The starting design was a nanobody modelled against a site-specific tyrosine recombinase XerD-like protein from Streptococcus, with its CDR3 loop lying along one of the target's strands.

Target sequence: MTLPTTMTSSQKKLTDWLDDFLAHKRLSQNSQMNYRYDIKQFLEDVDNQLIFEKLRLYEQKLSTKSPAVKKRRQSTLNQFLWFLYREGVLDYAYKFHVASQASSPQLTKQPQLLDKSLFYADTSDTDGQLIALLMIELGLTPTEIARLDSERIDLEFGIIRLEKKDCVRIVKLPKPLVSCLEKKLVNTGYLFSHKGKPYSRQWYFKKLSAYLETIGLANETAQSLRTQYILGEKAAGKTAQEIAQQLGLKSAVTLEKYF

Starting nanobody: QVQLQESGGGLVQAGGSLRLSCTTSGRTFSIFEMSWFRQAPGEEREFVGAISSGNGKRYYADSVKGRFTISRDNAKNTFYLQMNSLKTEDTAVYYCAAILFSPSAPVLTITYWGQGTQVTVSS

Predicted complex (target, then binder):
């Protein structure tokens, strides 16, 4: 079975075909953003290579997702792959299977723990480095990082305070991370700001992706670094409920897949 | 276990002042980080302020900065919220909450909640 594994240098990139696909679909602006997000994540996960081996591995990864995420992504991605087949980009139609037909997952290996020392090497991208460290060491989301107020960081005691409507949590900092924060910390305002305002979530994803490429981890994402935090805490003997509390989650439901 | 009891709520005119107290029982008071939250009718609970057990640093929500002051008296096991220049939008049930310090825990979260005290600010 032969798939077109790469586009020629004189042909459109897959991201350009993504734009064409979205233009073909008459979607609301919100739906278009969701489709774009799902397809971009898929293309990143397969390294822009639509070959049978990569598609099968992605299908296995998708089978571990929640039912709602799986259903949405299968629908979106099947439409995109069908579009590419119709446009002659793919030699045959590949279709991800509906979750109800999935066999019990074979032993799905969880990601191996990364060596966190990789993230502390000297770099010119100190903002990207710090974003990655806040995710892998503390499990923070891009939204939490964007809202991180310098007044909530106490380097003397090595803590960050995160306040939500009905939750306050105090996160202890590893000593090496304290050193990295010391170089960035300002007296007032957001840790990462442009003219006093937080950056967009897209900015954090871009900074993270660029940094991860420089340290040889281009296949990692904000979610995979958060997964690294969760798996590290599990290895340290924490329960799903304890980790949910540490992450400020209302329940451990989204963590059950790691246990 | 630890119990938290709020007092000092009541009716006050706009521009006035109230002082809320939160008394703890059971465990050593000085190891708690204490927080104030409030909930207006029909709204979600919101953070008001906190005082750290370690460095004694005080934290405030933007909506109350400059008007509210948090303090503690370890000898009386009492935690205070001084509310000045009260506005009608400060009307809420006020809750104290405690984070139990644990030196081995990587993340500390609220462990105990009080039952709340009503503050009503009339125009």
């Amino acid at each position: 079975m032969t798939l077109p594994t790469t586009m020629t240098s004189s042909q459109k990139k897959l991201t350009d075909w993504l734009d064409d696909f979205l233009a073909h679909k008459r979607l609301s602006q919100n739906s278009q953003m969701n489709y774009r997000y799902d397809i971009k994540q898929f293309l990143e996960d397969v390294d822009n290579q639509l070959i049978f081996e990569k598609l099968r591995l992605y299908e296995q990864k998708l089978s571990t997702k929640s039912p709602a995420v799986k259903k949405r992504r299968q629908s979106t991605l099947n439409q995109f792959l069908w579009f590419l087949y119709r446009e002659g980009v793919l030699d045959y139609a590949y279709k991800f299977h509906v979750a109800s037909q999935a066999s019990s997952p074979q032993l799905t290996k969880q990601p191996q723990l990364l060596d966190k020392s990789l993230f502390y090497a000297d770099t010119s991208d100190t903002d990207g480095q710090l974003i990655a460290l806040l995710m892998i060491e503390l499990g923070l989301t891009p939204t939490e990082i964007a809202r991180l107020d310098s007044e909530r960081i106490d380097l003397e005691f090595g803590i960050i305070r995160l306040e939500k409507k009905d939750c306050v949590r105090i996160v202890k900092l590893p000593k090496p991370l304290v050193s990295c924060l010391e170089k960035k910390l300002v007296n007032t305002g957001y840790l990462f700001s442009h003219k006093g305002k937080p950056y967009s979530r897209q900015w954090y994803f871009k900074k993270l992706s660029a940094y991860l490429e420089t340290i040889g981890l281009a296949n990692e994402t904000a979610q995979s670094l958060r997964t690294q935090y969760i798996l590290g805490e599990k290895a340290a003997g924490k329960t799903a409920q304890e980790i949910a509390q540490q992450l400020g989650l209302k329940s451990a439901v989204t963590l059950e897949k790691y246990f | 276990q630890v119990q938290l009891q709020e007092s000092g709520g009541g009716l006050v005119q706009a521009g006035g002042s109230l002082r809320l107290s939160c008394t703890t029982s059971g465990r050593t008071f000085s190891i708690f980080e204490m927080s104030w939250f409030r909930q207006a009718p029909g709204e979600e609970r919101e953070f008001v302020g906190a005082i750290s057990s370690g460095n004694g640093k005080r934290y405030y929500a933007d909506s109350v900065k400059g008007r509210f002051t948090i303090s503690r008296d370890n000898a009386k096991n009492t935690f205070y919220l001084q509310m000045n220049s009260l506005k009608t939008e400060d009307t809420a049930v006020y809750y104290c909450a405690a984070i139990l310090f644990s030196p081995s825990a990587p993340v500390l979260t609220i462990t105990y909640w009080g039952q709340g005290t009503q503050v009503t600010v009339s125009s």

All structures and binding effects described here were computed, and none was measured. Numbering runs sequentially along each chain, without an antibody scheme.

In CDR3, Pro106 and Leu108 paired backbone to backbone with target Lys172 and Ile170, while Val107 rested against target Arg169, Val171 and Gln246. Glu33 in CDR1 formed a salt bridge with target Arg161, and Asn55 in CDR2 hydrogen-bonded to target Asp154. Framework residues Phe37 and Phe47 covered target Val168. This design was the first baseline.

The variant S53G+V107T+T109I was predicted to bind worse. It could not be placed reliably, so its contacts were unknown. Binder Ser53 and Thr109 had contributed little contact, but threonine at 107 put a hydroxyl where valine had packed against the target, one possible cost.

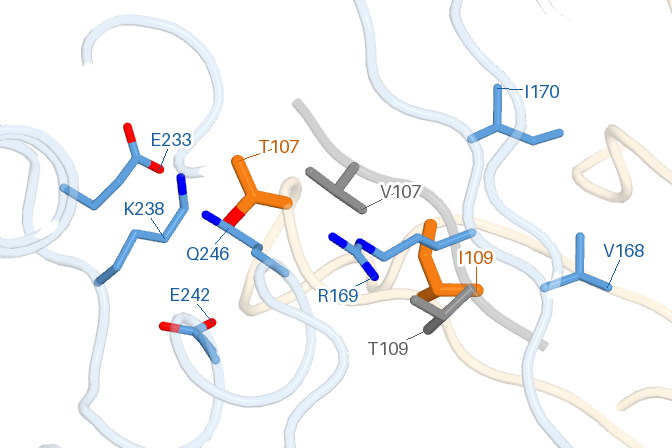
V107T and T109I overlaid on the earlier pose near target Val168, Arg169 and Gln246, with old side chains gray, new ones orange and target residues blue. Only one of the repeated predictions is pictured each time, with dashes for its possible hydrogen bonds; only those that persist from model to model count as bonds in the text.

With A105D+L108Q, the modelled interface deteriorated, and no dependable pose emerged. Both CDR3 residues had bonded to the target strand through their backbones. Charged or polar side chains may have been costly to shield from water there.

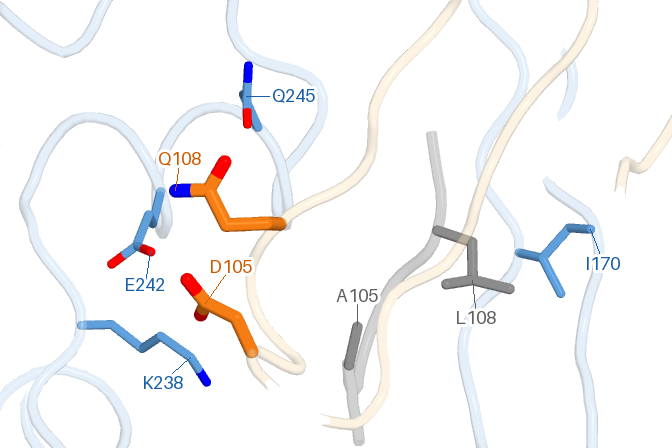
A105D and L108Q overlaid on the earlier pose near target Ile170, Lys238 and Glu242.

S53G+R58T+S102N was predicted to bind far better and became the baseline. Local contacts did not explain this: neither CDR2 position touched the target steadily, and Asn102 kept serine's backbone bond to target Lys172. Elsewhere, framework Glu44 and Glu46 gained salt bridges to target Lys250 and Lys165, while binder Lys57 lost its hydrogen bond to target Glu151.

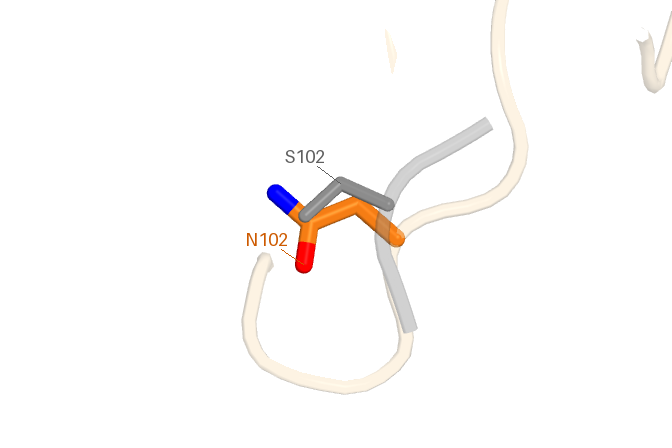
S102N, with no target residue near enough to draw.

Predicted binding was far worse for K57Y+N102W+V107H+L108W, which had no credible placement. Three larger rings entered CDR3 positions that had lain against the target strand. Crowding was a plausible cause, though no single swap could be blamed.

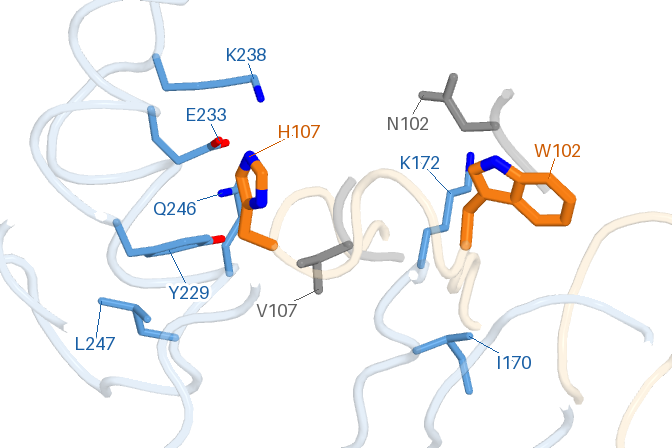
V107H and N102W overlaid on the earlier pose near target Ile170, Lys172 and Gln246.

P106T+T111N left the modelled interface about as good as before and was not kept. Thr106 preserved the backbone pairing with target Lys172 but lost proline's contact with target Gln246, suggesting that this packing was dispensable. Binder position 111 made no lasting contact in either form.

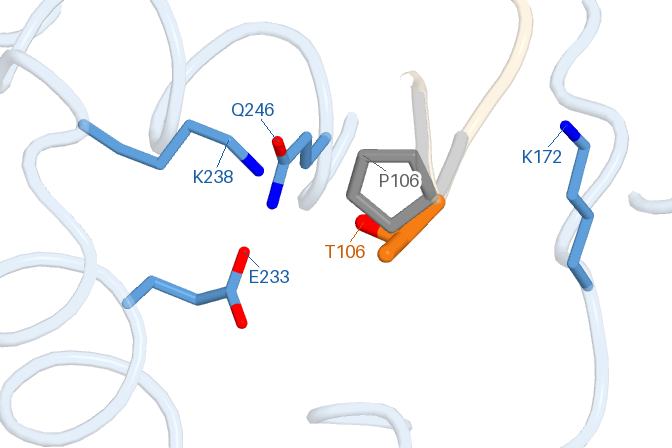
P106T near target Lys172 and Gln246, with the old binder overlaid on the new pose.

I99V+L108M was predicted to bind about equally well, so the baseline stayed. The shorter Val99 only grazed target Ile170, whereas Met108 packed against that residue and retained the backbone bond. These conservative CDR3 swaps may simply have redistributed hydrophobic contact.

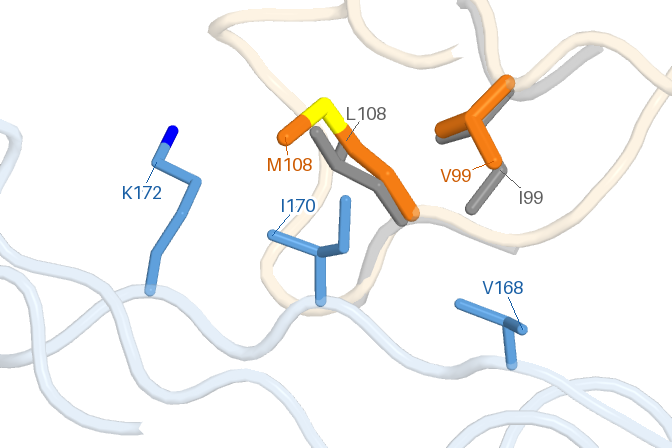
I99V and L108M beside target Val168, Ile170 and Lys172.

The modelled interface improved with F29D+N102S, and both swaps were carried forward. The contacts offered no clear reason. Position 29 in CDR1 had no steady partner before or after, the restored Ser102 kept the backbone bond to target Lys172, and framework Glu46 lost its salt bridge.

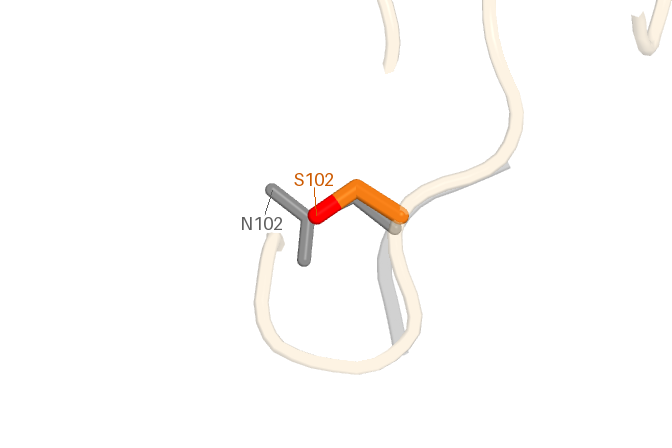
N102S, with no target residue within drawing range.

S104R+P106H+V107Y+I110T was predicted to bind far worse, and its pose was uncertain. Binder Ser104 and Ile110 had only brushed the target, but Pro106 and Val107 had sat directly on its strand. Since threonine had been tolerated at 106, added bulk seemed a likelier problem than the loss of proline itself.

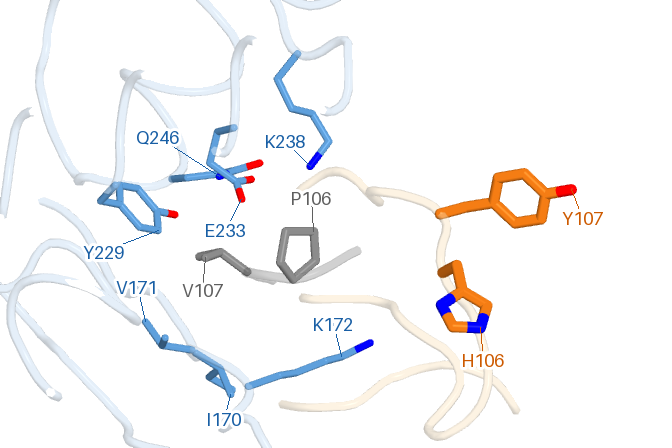
P106H and V107Y overlaid on the earlier pose near target Val171, Lys172 and Gln246.

With F32Y+K57E+S104T+A105G, the modelled interface deteriorated sharply, leaving no trustworthy pose. Binder Phe32 had packed against target Ile159 and Ile170, a greasy patch poorly suited to an added hydroxyl. Glutamate at 57 might also have been repelled by target Glu151, and glycine might have loosened CDR3.

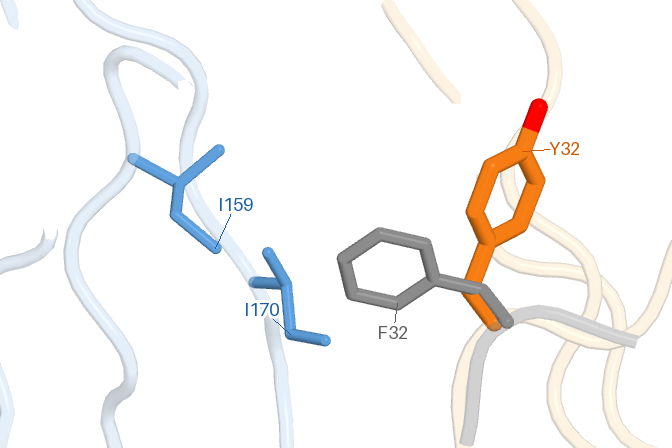
F32Y overlaid on the earlier pose beside target Ile159 and Ile170.

N55Y+S102N+T111W gave worse predicted binding and was set aside. Tyr55 traded asparagine's hydrogen bond to target Asp154 for packing against target Phe157, and Trp111 reached target Arg86. Meanwhile, binder Glu33 and Ile99 stopped packing against target Ile170. The new aromatic contacts apparently did not repay these losses.

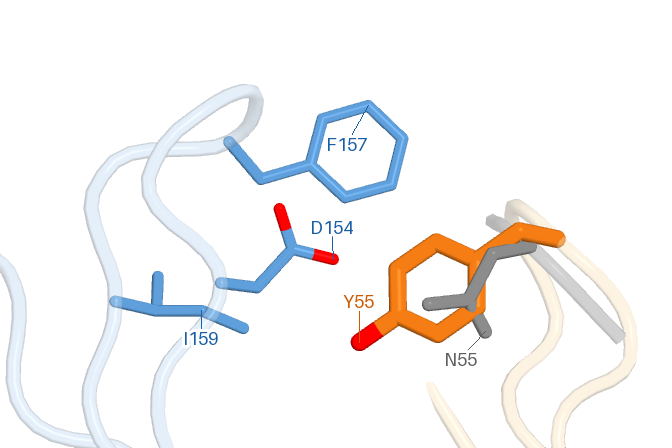
N55Y near target Asp154, Phe157 and Ile159, with the old binder overlaid on the new pose.

G54H+T58R+F101Y+S104D was predicted to bind better and took over as the baseline. Where glycine had hardly reached target Phe157, His54 packed against it and hydrogen-bonded to target Asp154 and the backbone of target Gln29. Phe101 had lacked a steady partner, but Tyr101 hydrogen-bonded to target Asn30 and Asn34 and nestled against target Met33, Phe157 and Lys172. Asp104 formed salt bridges with target Arg72 and Arg73, which neutral serine could not do, while Arg58 made no steady contact. The binder thus engaged the target's helices more widely, although the benefit could not be assigned to one swap.

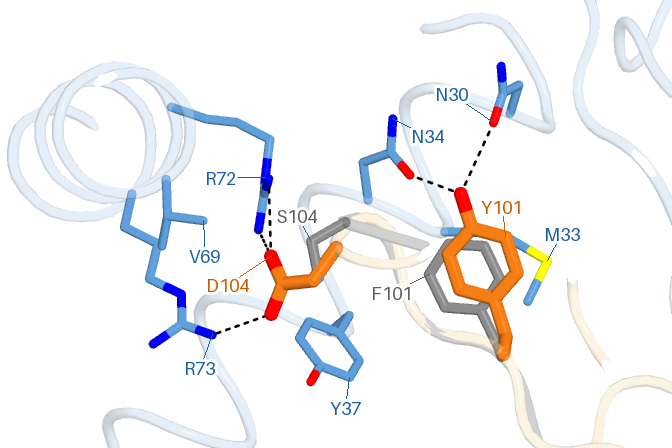
F101Y and S104D near target Asn30, Asn34, Arg72 and Arg73, with the old binder overlaid on the new pose.

For D29S+H54G+S102N, the prediction was worse binding. In the baseline, Asp29 had by then formed a salt bridge with target Lys40, which serine gave up. Gly54 lost both of histidine's hydrogen bonds, and binder Phe32 and Tyr101 no longer packed against target Phe157. Asn102 kept its backbone bond but lacked serine's contact with target Tyr37. Any of these losses could have contributed.

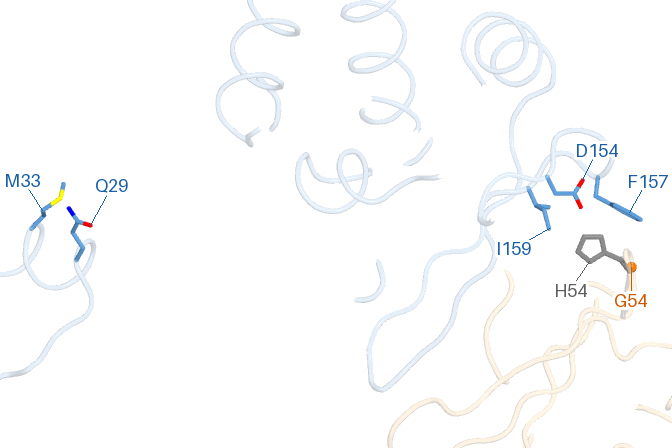
H54G beside target Gln29, Asp154 and Phe157.

R27L+P106R+V107I+I110L made the modelled interface deteriorate greatly, and the pose shifted. Leu27 forfeited arginine's salt bridge to target Glu44. Arg106 formed a salt bridge with target Glu242, but the backbone pairing with target Lys172 disappeared. Ile107 also left the strand for target Glu242, and Leu110 lost a faint contact with target Val168. The new charge pair seemed a poor substitute for the old arrangement.

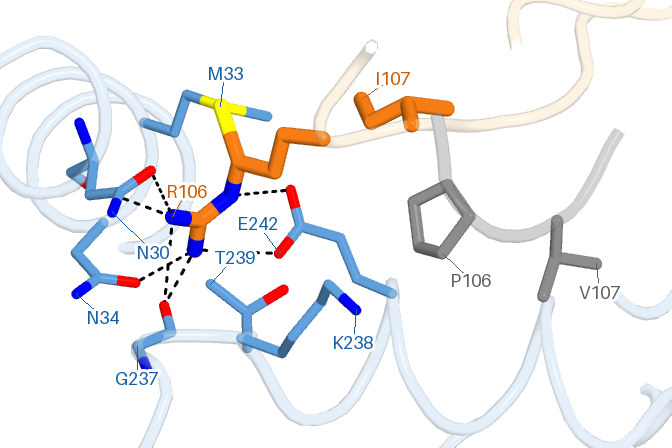
P106R and V107I near target Gly237, Lys238 and Glu242, with the old binder overlaid on the new pose.

H54E+P103D was predicted to bind far worse and could not be positioned with confidence. Glutamate would have brought negative charge beside target Asp154, histidine's former partner. Aspartate removed a proline ring that had fitted against target Asn34, Tyr37 and Arg72 and may have shaped CDR3.

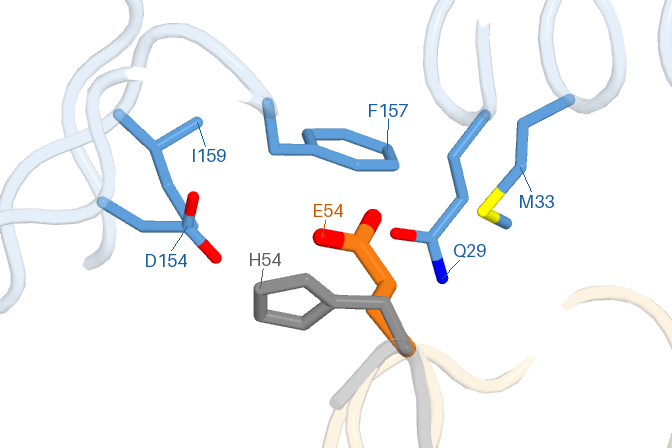
H54E overlaid on the earlier pose near target Gln29, Asp154 and Phe157.

The best design overall was the baseline established by G54H+T58R+F101Y+S104D. With positions 58 and 102 back at their original residues, it differed from the start by F29D+S53G+G54H+F101Y+S104D. It was predicted to bind far better than the start, with a confidently modelled interface.

Final nanobody: QVQLQESGGGLVQAGGSLRLSCTTSGRTDSIFEMSWFRQAPGEEREFVGAISGHNGKRYYADSVKGRFTISRDNAKNTFYLQMNSLKTEDTAVYYCAAILYSPDAPVLTITYWGQGTQVTVSS

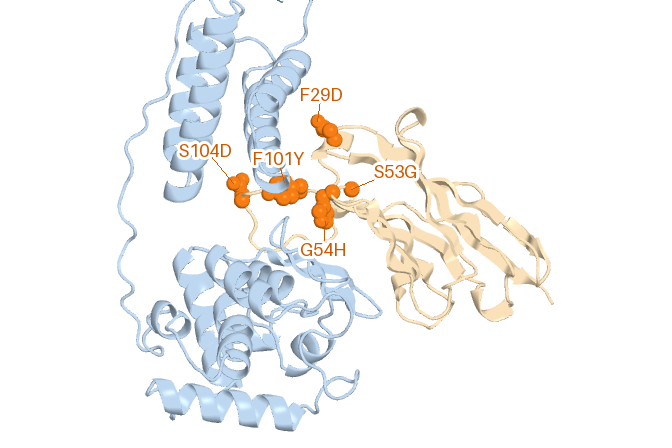
The whole final complex, with the target pale blue, the binder pale orange and side chains that differ from the start as orange spheres.

The predictions favored a binder whose positions 106 and 108 paired backbones with target Lys172 and Ile170, with a compact valine between them. Proline or threonine served at 106, and leucine or methionine at 108. Hydrophobic Phe32 and Ile99 covered target Ile170, while histidine at 54, asparagine at 55 and tyrosine at 101 supplied hydrogen bonds around target Phe157. Complementary charges completed the interface, with binder Arg27, Asp29, Glu33 and Asp104 facing target Glu44, Lys40, Arg161 and the Arg72/Arg73 pair, respectively.

The predictions disfavored variants carrying bulky residues at 106 and 107, glutamine or tryptophan at 108, or acids beside target Glu151 and Asp154. Because every variant combined swaps, these preferences for individual positions remained inferences.